# Designing a minibinder for a winged helix-turn-helix protein

The target is a winged helix-turn-helix domain-containing protein from Arcobacteraceae.

Target sequence: MYENENEITLTKSERNLLFLLLNNRGKKITHNQIEEFVYSGVAKTSVAIRTLIKRLRAKLPKDTIKNILDEGYYIK

Starting binder sequence: MSSDELSRAEMVRLARIILVSWVAERAEGMLSPENARRALRIAAEDAEEFLRRLEERDPLGDRRGRERLMEEMFQEALRRLQ

Predicted complex (target, then binder):
Amino acid sequence: MYENENEITLTKSERNLLFLLLNNRGKKITHNQIEEFVYSGVAKTSVAIRTLIKRLRAKLPKDTIKNILDEGYYIK
Amino acid sequence: MSSDELSRAEMVRLARIILVSWVAERAEGMLSPENARRALRIAAEDAEEFLRRLEERDPLGDRRGRERLMEEMFQEALRRLQ
């Protein structure tokens, strides 16, 4: 199946999150870094951040974004 | 290079998703549906060039530099529609 042919449309937040992860691949990205980079320092609940990760994950190839303990994420 | 890093093909695939999403957003309400599809096709074809420019200009990239590059590539796509 041609997954890369799907209508992939990222929101601004999803696009900025993906850039953050790519610029820091191999390194843990925390909720605080997501707040600073994606939301310009505006406080977000952990639920809101996990929801953003989930939405971005649904639009990427599987296993692109990995979890690390203590609410961390990374791309290898 | 570490074997844990993304392959070149995987990087290009992610770059494609990013650029196409920018072009789709920029084309909305600006271009006819047909021209929007053409612009998206051009962006998808240009994904490898987008990644190369990202790596040349600002490998760590800030938000503003990335947005400027994506906008430049959108404008290039517009010129090719003419």
């Amino acid at each position: 199946m041609y997954e890369n042919e799907n209508e992939i449309t990222l929101t601004k937040s999803e696009r900025n999150l993906l850039f953050l992860l790519l610029n820091n691949r191999g390194k843990k990205i925390t909720h605080n870094q997501i707040e600073e980079f994606v939301y310009s320092g505006v406080a977000k609940t952990s639920v809101a951040i996990r929801t953003l990760i989930k939405r971005l994950r649904a639009k990427l190839p599987k296993d692109t974004i990995k979890n690390i303990l203590d609410e961390g994420y990374y791309i290898k | 290079m570490s074997s844990d890093e993304l392959s070149r093909a995987e990087m290009v695939r992610l770059a494609r998703i990013i650029l196409v999403s920018w072009v789709a957003e920029r084309a909305e309400g600006m271009l006819s549906p047909e021209n929007a599809r053409r612009a998206l096709r051009i962006a998808a074809e240009d994904a490898e060039e987008f990644l190369r420019r990202l790596e040349e200009r600002d490998p760590l990239g800030d938000r503003r530099g990335r947005e400027r590059l994506m906008e430049e590539m959108f404008q290039e796509a517009l010129r090719r529609l003419q």

All structures and effects described here come from computation, and none has been measured experimentally.

## Round 1

What does p.Leu14Trp, in the binder's first helix, do to the starting design?

It makes a far poorer predicted binder. Leu14 rests against target Leu22 and Thr64, whereas the tryptophan variant cannot be placed reliably on the target. The large indole ring probably does not fit where leucine does. The starting design remains the running best.

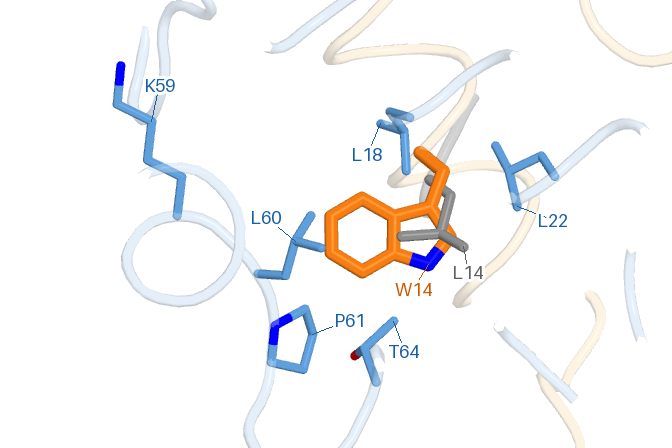
The p.Leu14Trp swap, with the old side chain in gray, the new one in orange, and target Leu18, Leu22, Pro61 and Thr64 among the residues in blue. Only one of the repeated predictions is pictured each time, with dashes for its possible hydrogen bonds; some don't hold up in repeat predictions, and the text doesn't count them.

## Round 2

How does p.Gly61Ala, in the loop between the binder's second and third helices, fare?

It is predicted to boost binding greatly and becomes the running best. Gly61 has no consistent partner, and alanine only grazes target Phe37. Elsewhere, binder Phe50, Leu54 and Pro59 gain contacts with target Phe19, Asn23 and Asn24, respectively, while some packing against target Lys76 and Pro61 disappears. Replacing a flexible glycine may steady the loop and so position its neighbors.

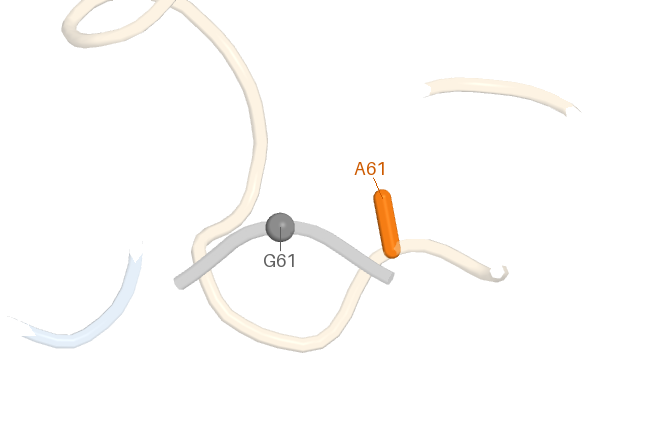
The p.Gly61Ala swap, with the old binder superimposed on the new pose.

## Round 3

What follows from p.Ser21Lys/p.Glu25Lys in the first helix?

The pair is far inferior by the score and is dropped. In the running best, Ser21 hydrogen-bonds to target Arg15 and the backbone of target Leu10, and Glu25 forms a salt bridge with that arginine. With the lysines, no dependable binding mode emerges. Repulsion from target Arg15 is plausible, but neither swap can be blamed individually.

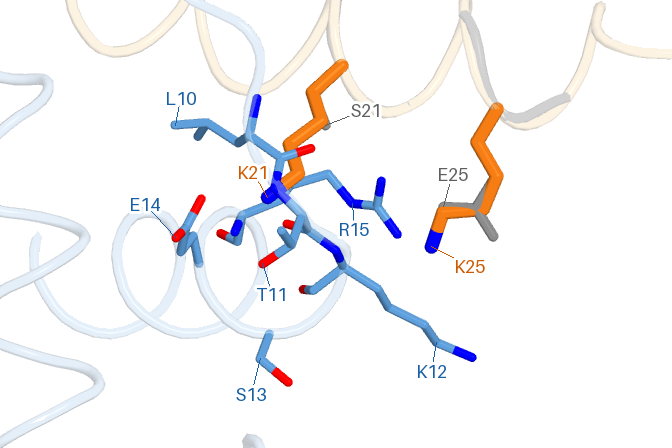
The p.Ser21Lys/p.Glu25Lys variant laid onto the earlier pose, near target Leu10, Lys12 and Arg15.

## Round 4

How does the first helix respond to the aromatic swap p.Ile18Phe?

The predicted effect is strongly negative, so Ile18 stays. Both side chains lie against target Arg15, Leu18 and Phe19. Although contacts appear around target Pro61, binder Ser21 and Pro59 lose hydrogen bonds, and binder Met70 leaves target Phe19. The bulkier ring seems to keep its own partners by displacing the surrounding interface.

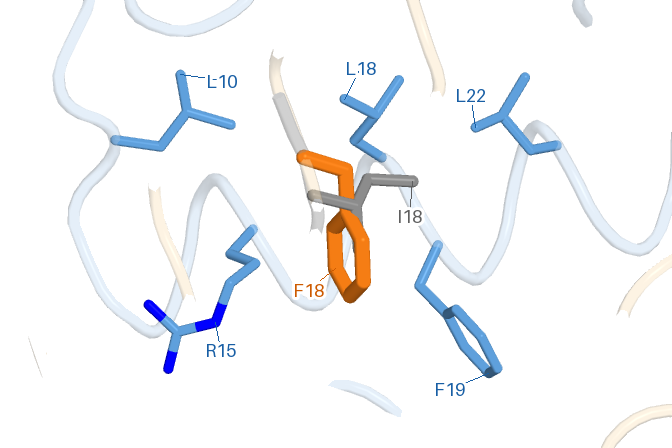
The p.Ile18Phe swap beside target Arg15, Leu18 and Phe19.

## Round 5

What happens with p.Ile17Arg/p.Arg63Pro, in the first and third helices?

The result is a better predicted binder, and both swaps are carried forward. Ile17 touches target Ile8 and Leu10; arginine keeps the Leu10 contact and hydrogen-bonds to the target backbone at Glu5, Ile8 and Lys59. Its long chain and hydrogen-donating tip suit this double role. Pro63 settles against target Phe37, which Arg63 only skims. Either swap, or both, could supply the gain.

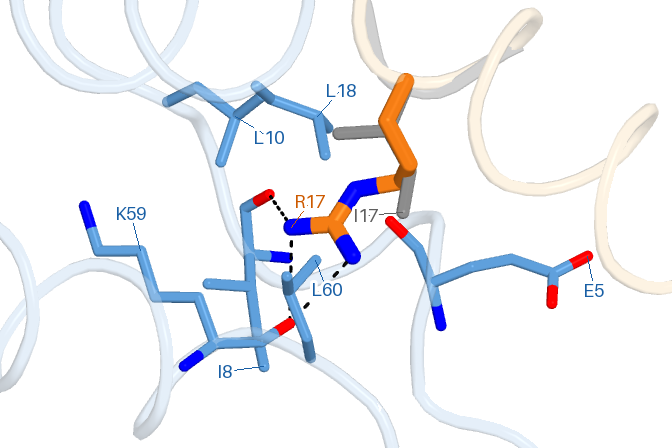
The p.Ile17Arg swap among target Glu5, Ile8, Leu10 and Lys59.

## Round 6

What is the effect of p.Leu14Phe in the first helix?

It is predicted to diminish binding sharply and is discarded. Leucine nestles among target Leu18, Leu22 and Thr64, but the phenylalanine variant has no trustworthy placement. Both residues are hydrophobic, which suggests that this site also selects for size and shape.

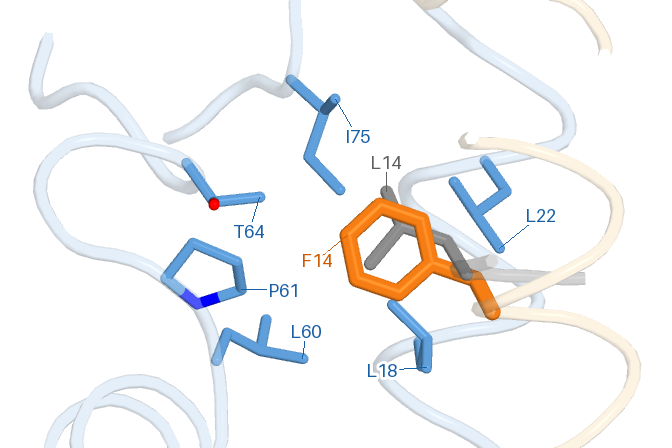
The p.Leu14Phe swap near target Leu18, Leu22 and Thr64.

## Round 7

How does the first-helix pair p.Arg16Glu/p.Glu25Ile compare with the running best?

It is much inferior by the score and is not kept. Binder position 16 has no lasting target contact with either side chain. Glu25 forms salt bridges with target Lys12 and Arg15, whereas isoleucine hardly reaches that arginine, which also loses its hydrogen bonds to binder Ser21. Lost charge pairing is a likely cause, though the charge reversal at position 16 may contribute.

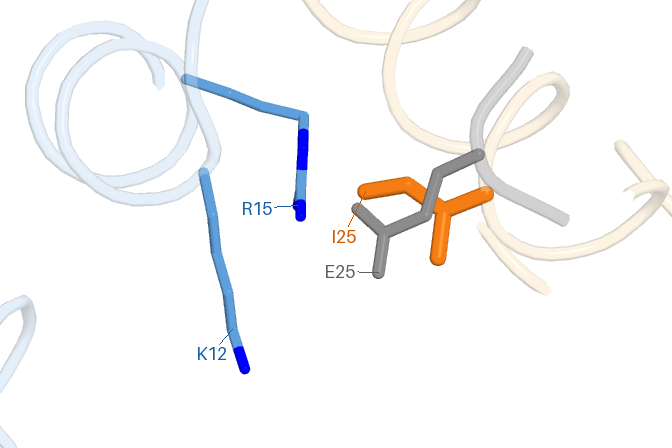
The p.Glu25Ile swap facing target Lys12 and Arg15.

## Round 8

Where does p.Leu14Pro/p.Glu25Ala, also in the first helix, leave the design?

It yields a far poorer predicted binder, and the running best stands. The swaps remove the leucine that meets target Leu18, Leu22 and Thr64 and the glutamate that pairs with target Lys12 and Arg15. The resulting complex is too uncertain to interpret. Proline may also distort the helix, but these effects cannot be separated.

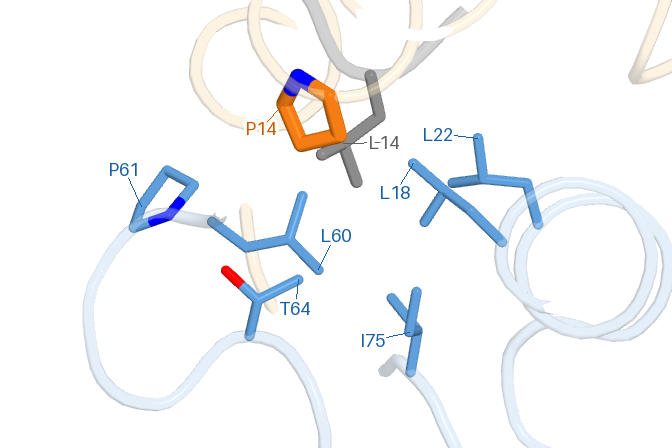
The p.Leu14Pro swap beside target Leu18, Leu22 and Thr64.

## Round 9

What comes of p.Met70Tyr in the third helix?

The predicted effect is positive, and Tyr70 joins the running best. Like methionine, tyrosine lies against target Phe19, but it adds a hydrogen bond to target Asn16. Binder Arg66 now bonds to that asparagine too, and binder Leu54 gains a backbone hydrogen bond to target Asn23, while a few first-helix contacts lapse. A ring bearing a hydroxyl appears well matched to adjacent aromatic and amide groups.

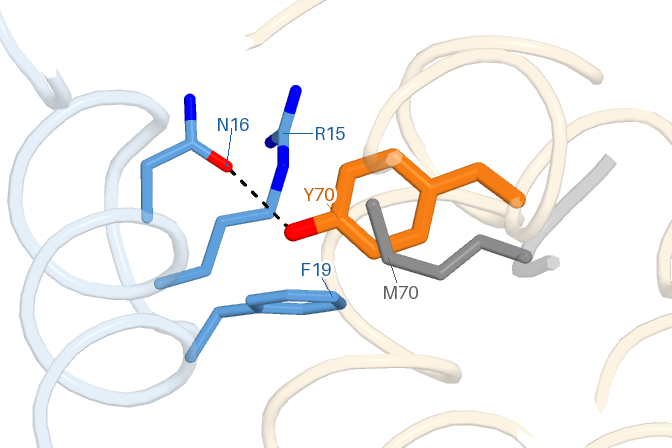
The p.Met70Tyr swap with target Arg15, Asn16 and Phe19.

## Round 10

What does p.Glu5Tyr do in the binder's N-terminal loop?

Predicted binding is essentially unchanged, so Glu5 is retained. Either residue leans on target Lys76. Binder Leu14 regains target Thr64, while binder Arg66 loses its packing against target Phe37. Position 5 does not seem to require a negative charge, despite the neighboring lysine.

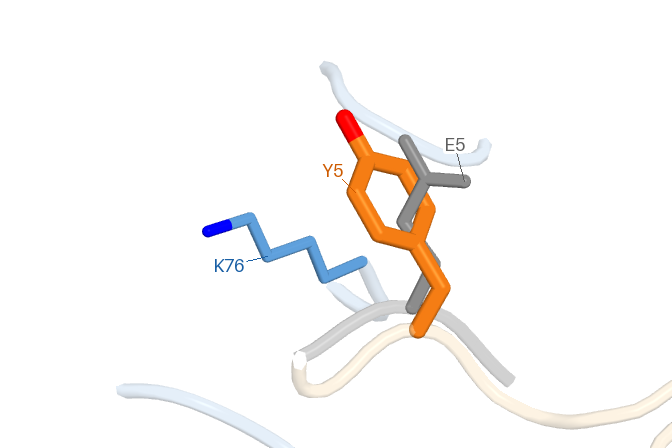
The p.Glu5Tyr swap next to target Lys76.

## Round 11

How does p.Ile18Trp fare in the first helix?

It is predicted to diminish binding greatly and is rejected. Ile18 sits against target Leu18 and Phe19; with tryptophan, the binder finds no convincing position. Together with the phenylalanine result, this suggests that the site has room for a compact aliphatic side chain but accommodates aromatic rings poorly.

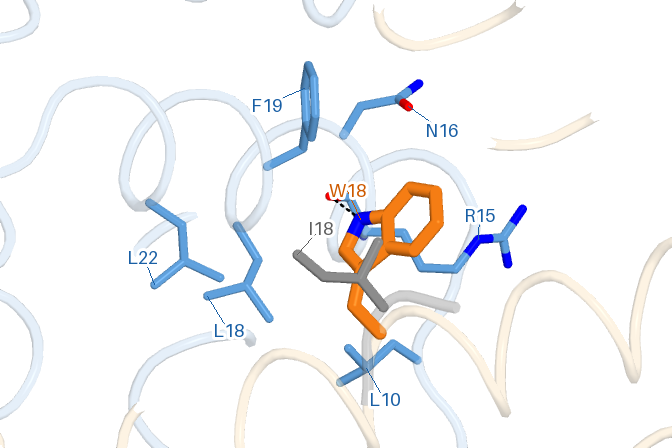
The p.Ile18Trp swap among target Arg15, Leu18, Phe19 and Leu22.

## Round 12

What happens when p.Ser21Ala removes a hydroxyl from the first helix?

The variant is about level by the score, and the running best keeps serine. Alanine still touches target Leu10 but gives up the hydrogen bonds to its backbone and to target Arg15. Meanwhile, binder Tyr70 bonds to that arginine, and the backbone of binder Leu6 to target Arg25. Serine's bonds may be worth little, or the new ones may compensate.

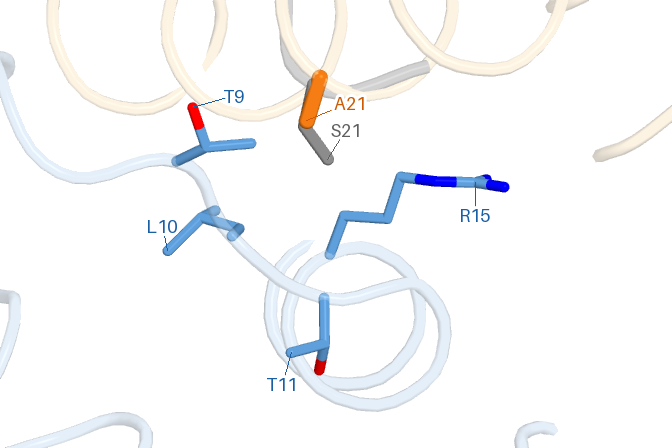
The p.Ser21Ala swap near target Thr9, Leu10, Thr11 and Arg15.

## Round 13

What results from the smaller first-helix side chain of p.Leu14Thr?

The predicted effect is strongly negative, and leucine stays. Leu14 contacts target Leu18 and Leu22, whereas the threonine variant cannot be modelled in a reliable complex. Threonine is shorter, more polar and less favorable in helices, so it probably fills this hydrophobic site poorly. Reducing the size serves no better here than increasing it.

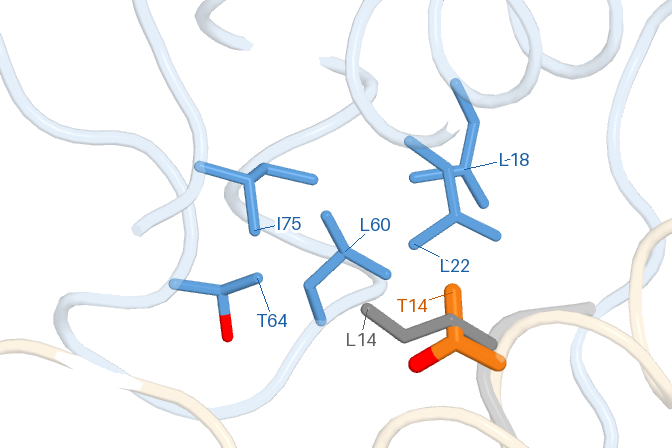
The p.Leu14Thr swap facing target Leu18, Leu22 and Thr64.

## Round 14

How does the design respond to p.Ala15Leu, one step along the same helix?

It becomes a much poorer predicted binder, so the swap is dropped. Alanine only brushes target Leu22, and leucine makes fuller contact. However, binder Leu54 loses that same partner and its hydrogen bond to target Asn23, and binder Phe50 leaves target Phe19. The added bulk may crowd the second helix away, costing more than the local contact earns.

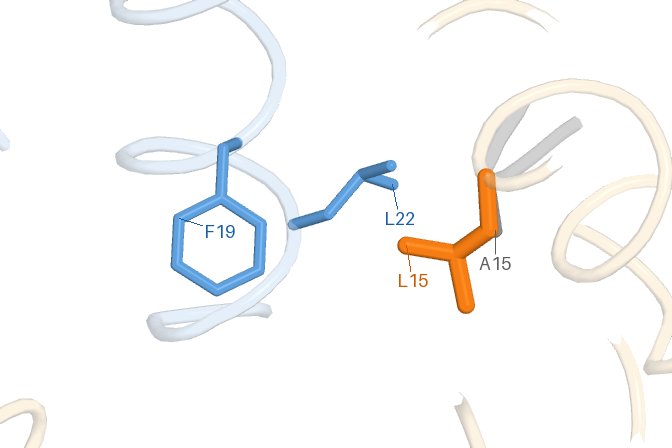
The p.Ala15Leu swap beside target Phe19 and Leu22.

## Round 15

What is the outcome of p.Phe50Ile in the second helix?

It is far inferior by the score, and Phe50 remains. Phenylalanine meets target Phe19, but isoleucine holds no steady contact with the target. Binder Leu69 also parts from target Phe19, and binder Leu54 loses packing against target Leu22 and Asn23. The shorter, branched residue probably lacks the reach and shape to support this cluster.

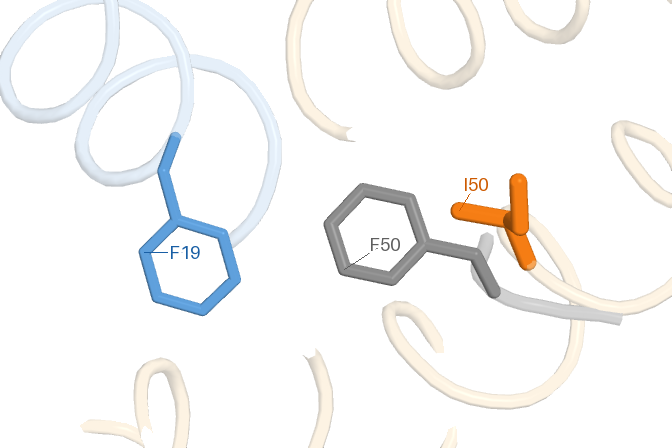
The p.Phe50Ile swap opposite target Phe19.

## Round 16

What does p.Ala61Ser do in the loop before the third helix?

The predicted effect is neutral, leaving alanine in the running best. Its faint contact with target Phe37 disappears with serine, while binder Arg17 adds packing against target Lys59. This fits the idea that position 61 benefits from being less flexible than glycine, with direct contact mattering little.

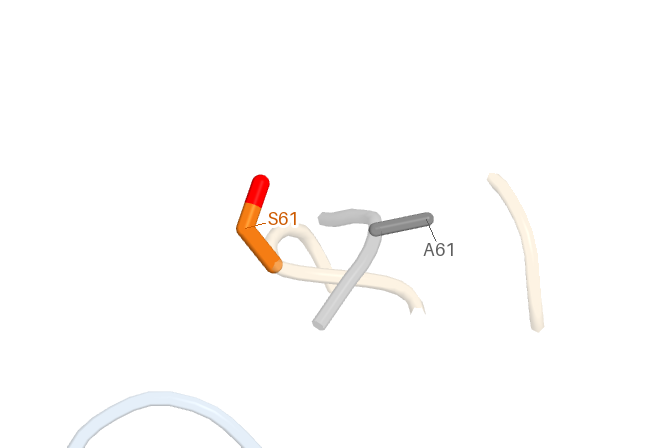
A close-up of the binder's p.Ala61Ser swap.

## Round 17

How does p.Arg17Pro in the first helix compare with the running best?

It is a poorer predicted binder, so arginine is kept. Proline touches target Ile8 and Leu10 but cannot reproduce arginine's hydrogen bonds to the target backbone at Ile8 and Lys59. Binder Leu14 also trades target Leu18 for Thr64. The missing bonds may explain the decline, although proline could also strain the helix.

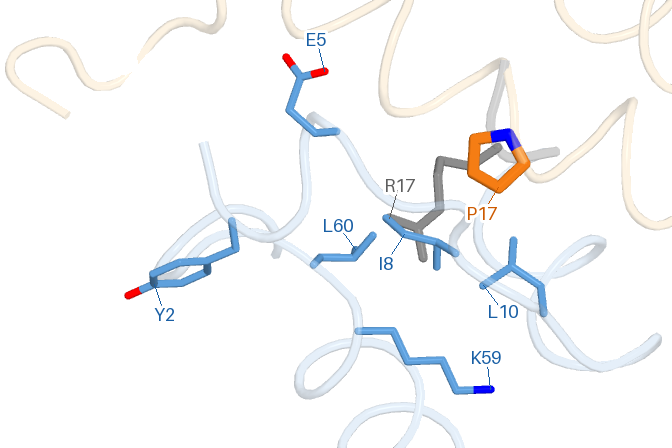
The p.Arg17Pro swap among target Glu5, Ile8, Leu10 and Lys59.

## Round 18

What follows from p.Leu14Tyr in the first helix?

It is predicted to diminish binding severely and is set aside. Leucine's contacts with target Leu18 and Leu22 give way to an uncertain binding mode. Tyrosine brings both a bulky ring and a polar hydroxyl to a site that appears to favor leucine's shape and nonpolar surface.

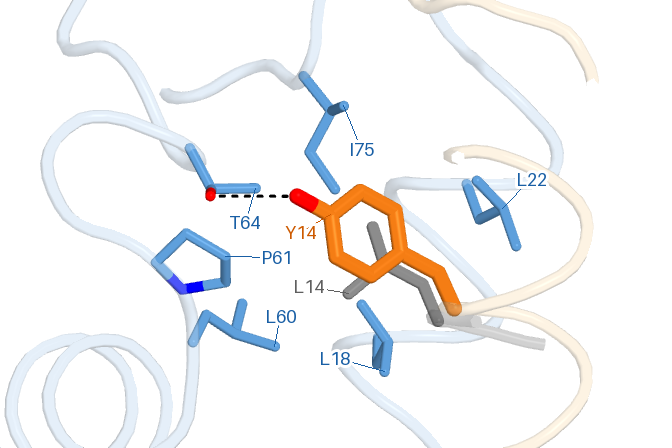
The p.Leu14Tyr swap near target Leu18, Leu22 and Thr64.

## Round 19

What comes of p.Phe50Met in the second helix?

The variant is inferior by the score, and phenylalanine stays. Methionine preserves the contact with target Phe19, and the first helix gains some contacts, but binder Asp4 loses its salt bridge to target Lys76 and binder Arg66 its hydrogen bond to target Asn16. A flexible chain seems to supply the reach that isoleucine lacks without fully replacing the ring.

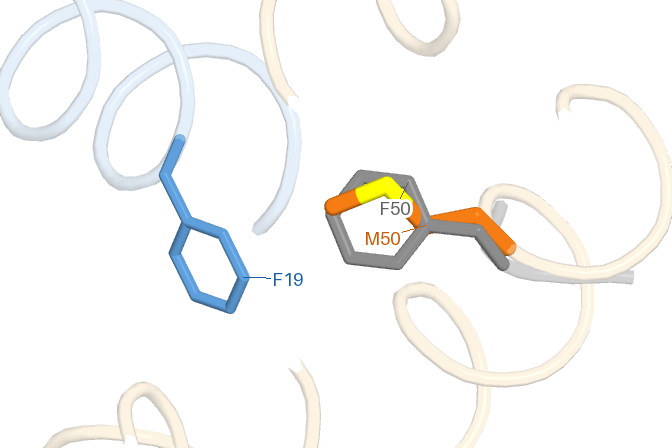
The p.Phe50Met swap beside target Phe19.

## What this target wants from a binder

The overall best design, reached in round 9, carries p.Ile17Arg/p.Gly61Ala/p.Arg63Pro/p.Met70Tyr. It is a far better predicted binder than the starting design, and its interface is modelled with confidence.

Final binder sequence: MSSDELSRAEMVRLARRILVSWVAERAEGMLSPENARRALRIAAEDAEEFLRRLEERDPLADPRGRERLYEEMFQEALRRLQ

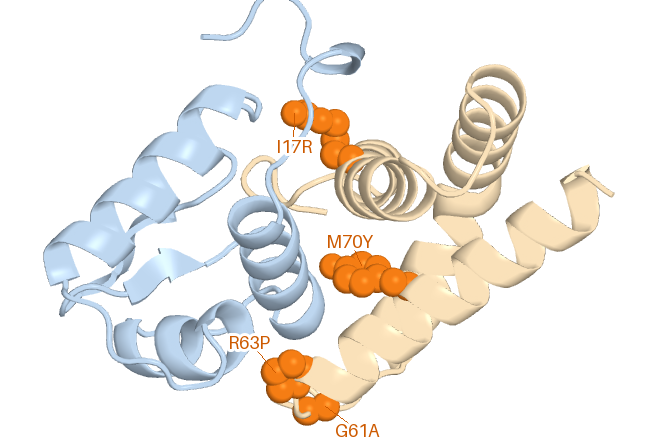
The final complex, with the target in pale blue, the binder in pale orange and the side chains that differ from the start as orange spheres.

The predictions favor a closely fitted hydrophobic center over target Leu18, Phe19 and Leu22. On the binder's first helix, that means leucine at 14, a small alanine at 15 and isoleucine at 18. Binder Phe50, Leu54, Leu69 and Tyr70 gather around target Phe19, with aromatic rings preferred at 50 and 70.

Around this center, the favored design offers polar partners: binder Arg17 for the target backbone, Tyr70 and Arg66 for target Asn16, and Glu25 for target Arg15, although the case for Glu25 rests on paired swaps. Binder position 61 does well with alanine or serine, while the separate value of Pro63 is unknown. Position 5 tolerates tyrosine, and position 21 tolerates alanine.

The predictions disfavor aromatic rings at binder positions 14 and 18, threonine at 14, leucine at 15, proline at 17, isoleucine or methionine at 50, and glycine at 61. With less certainty about the individual swaps, they also argue against placing lysines opposite target Lys12 and Arg15 or removing the acidic side chain that pairs with them.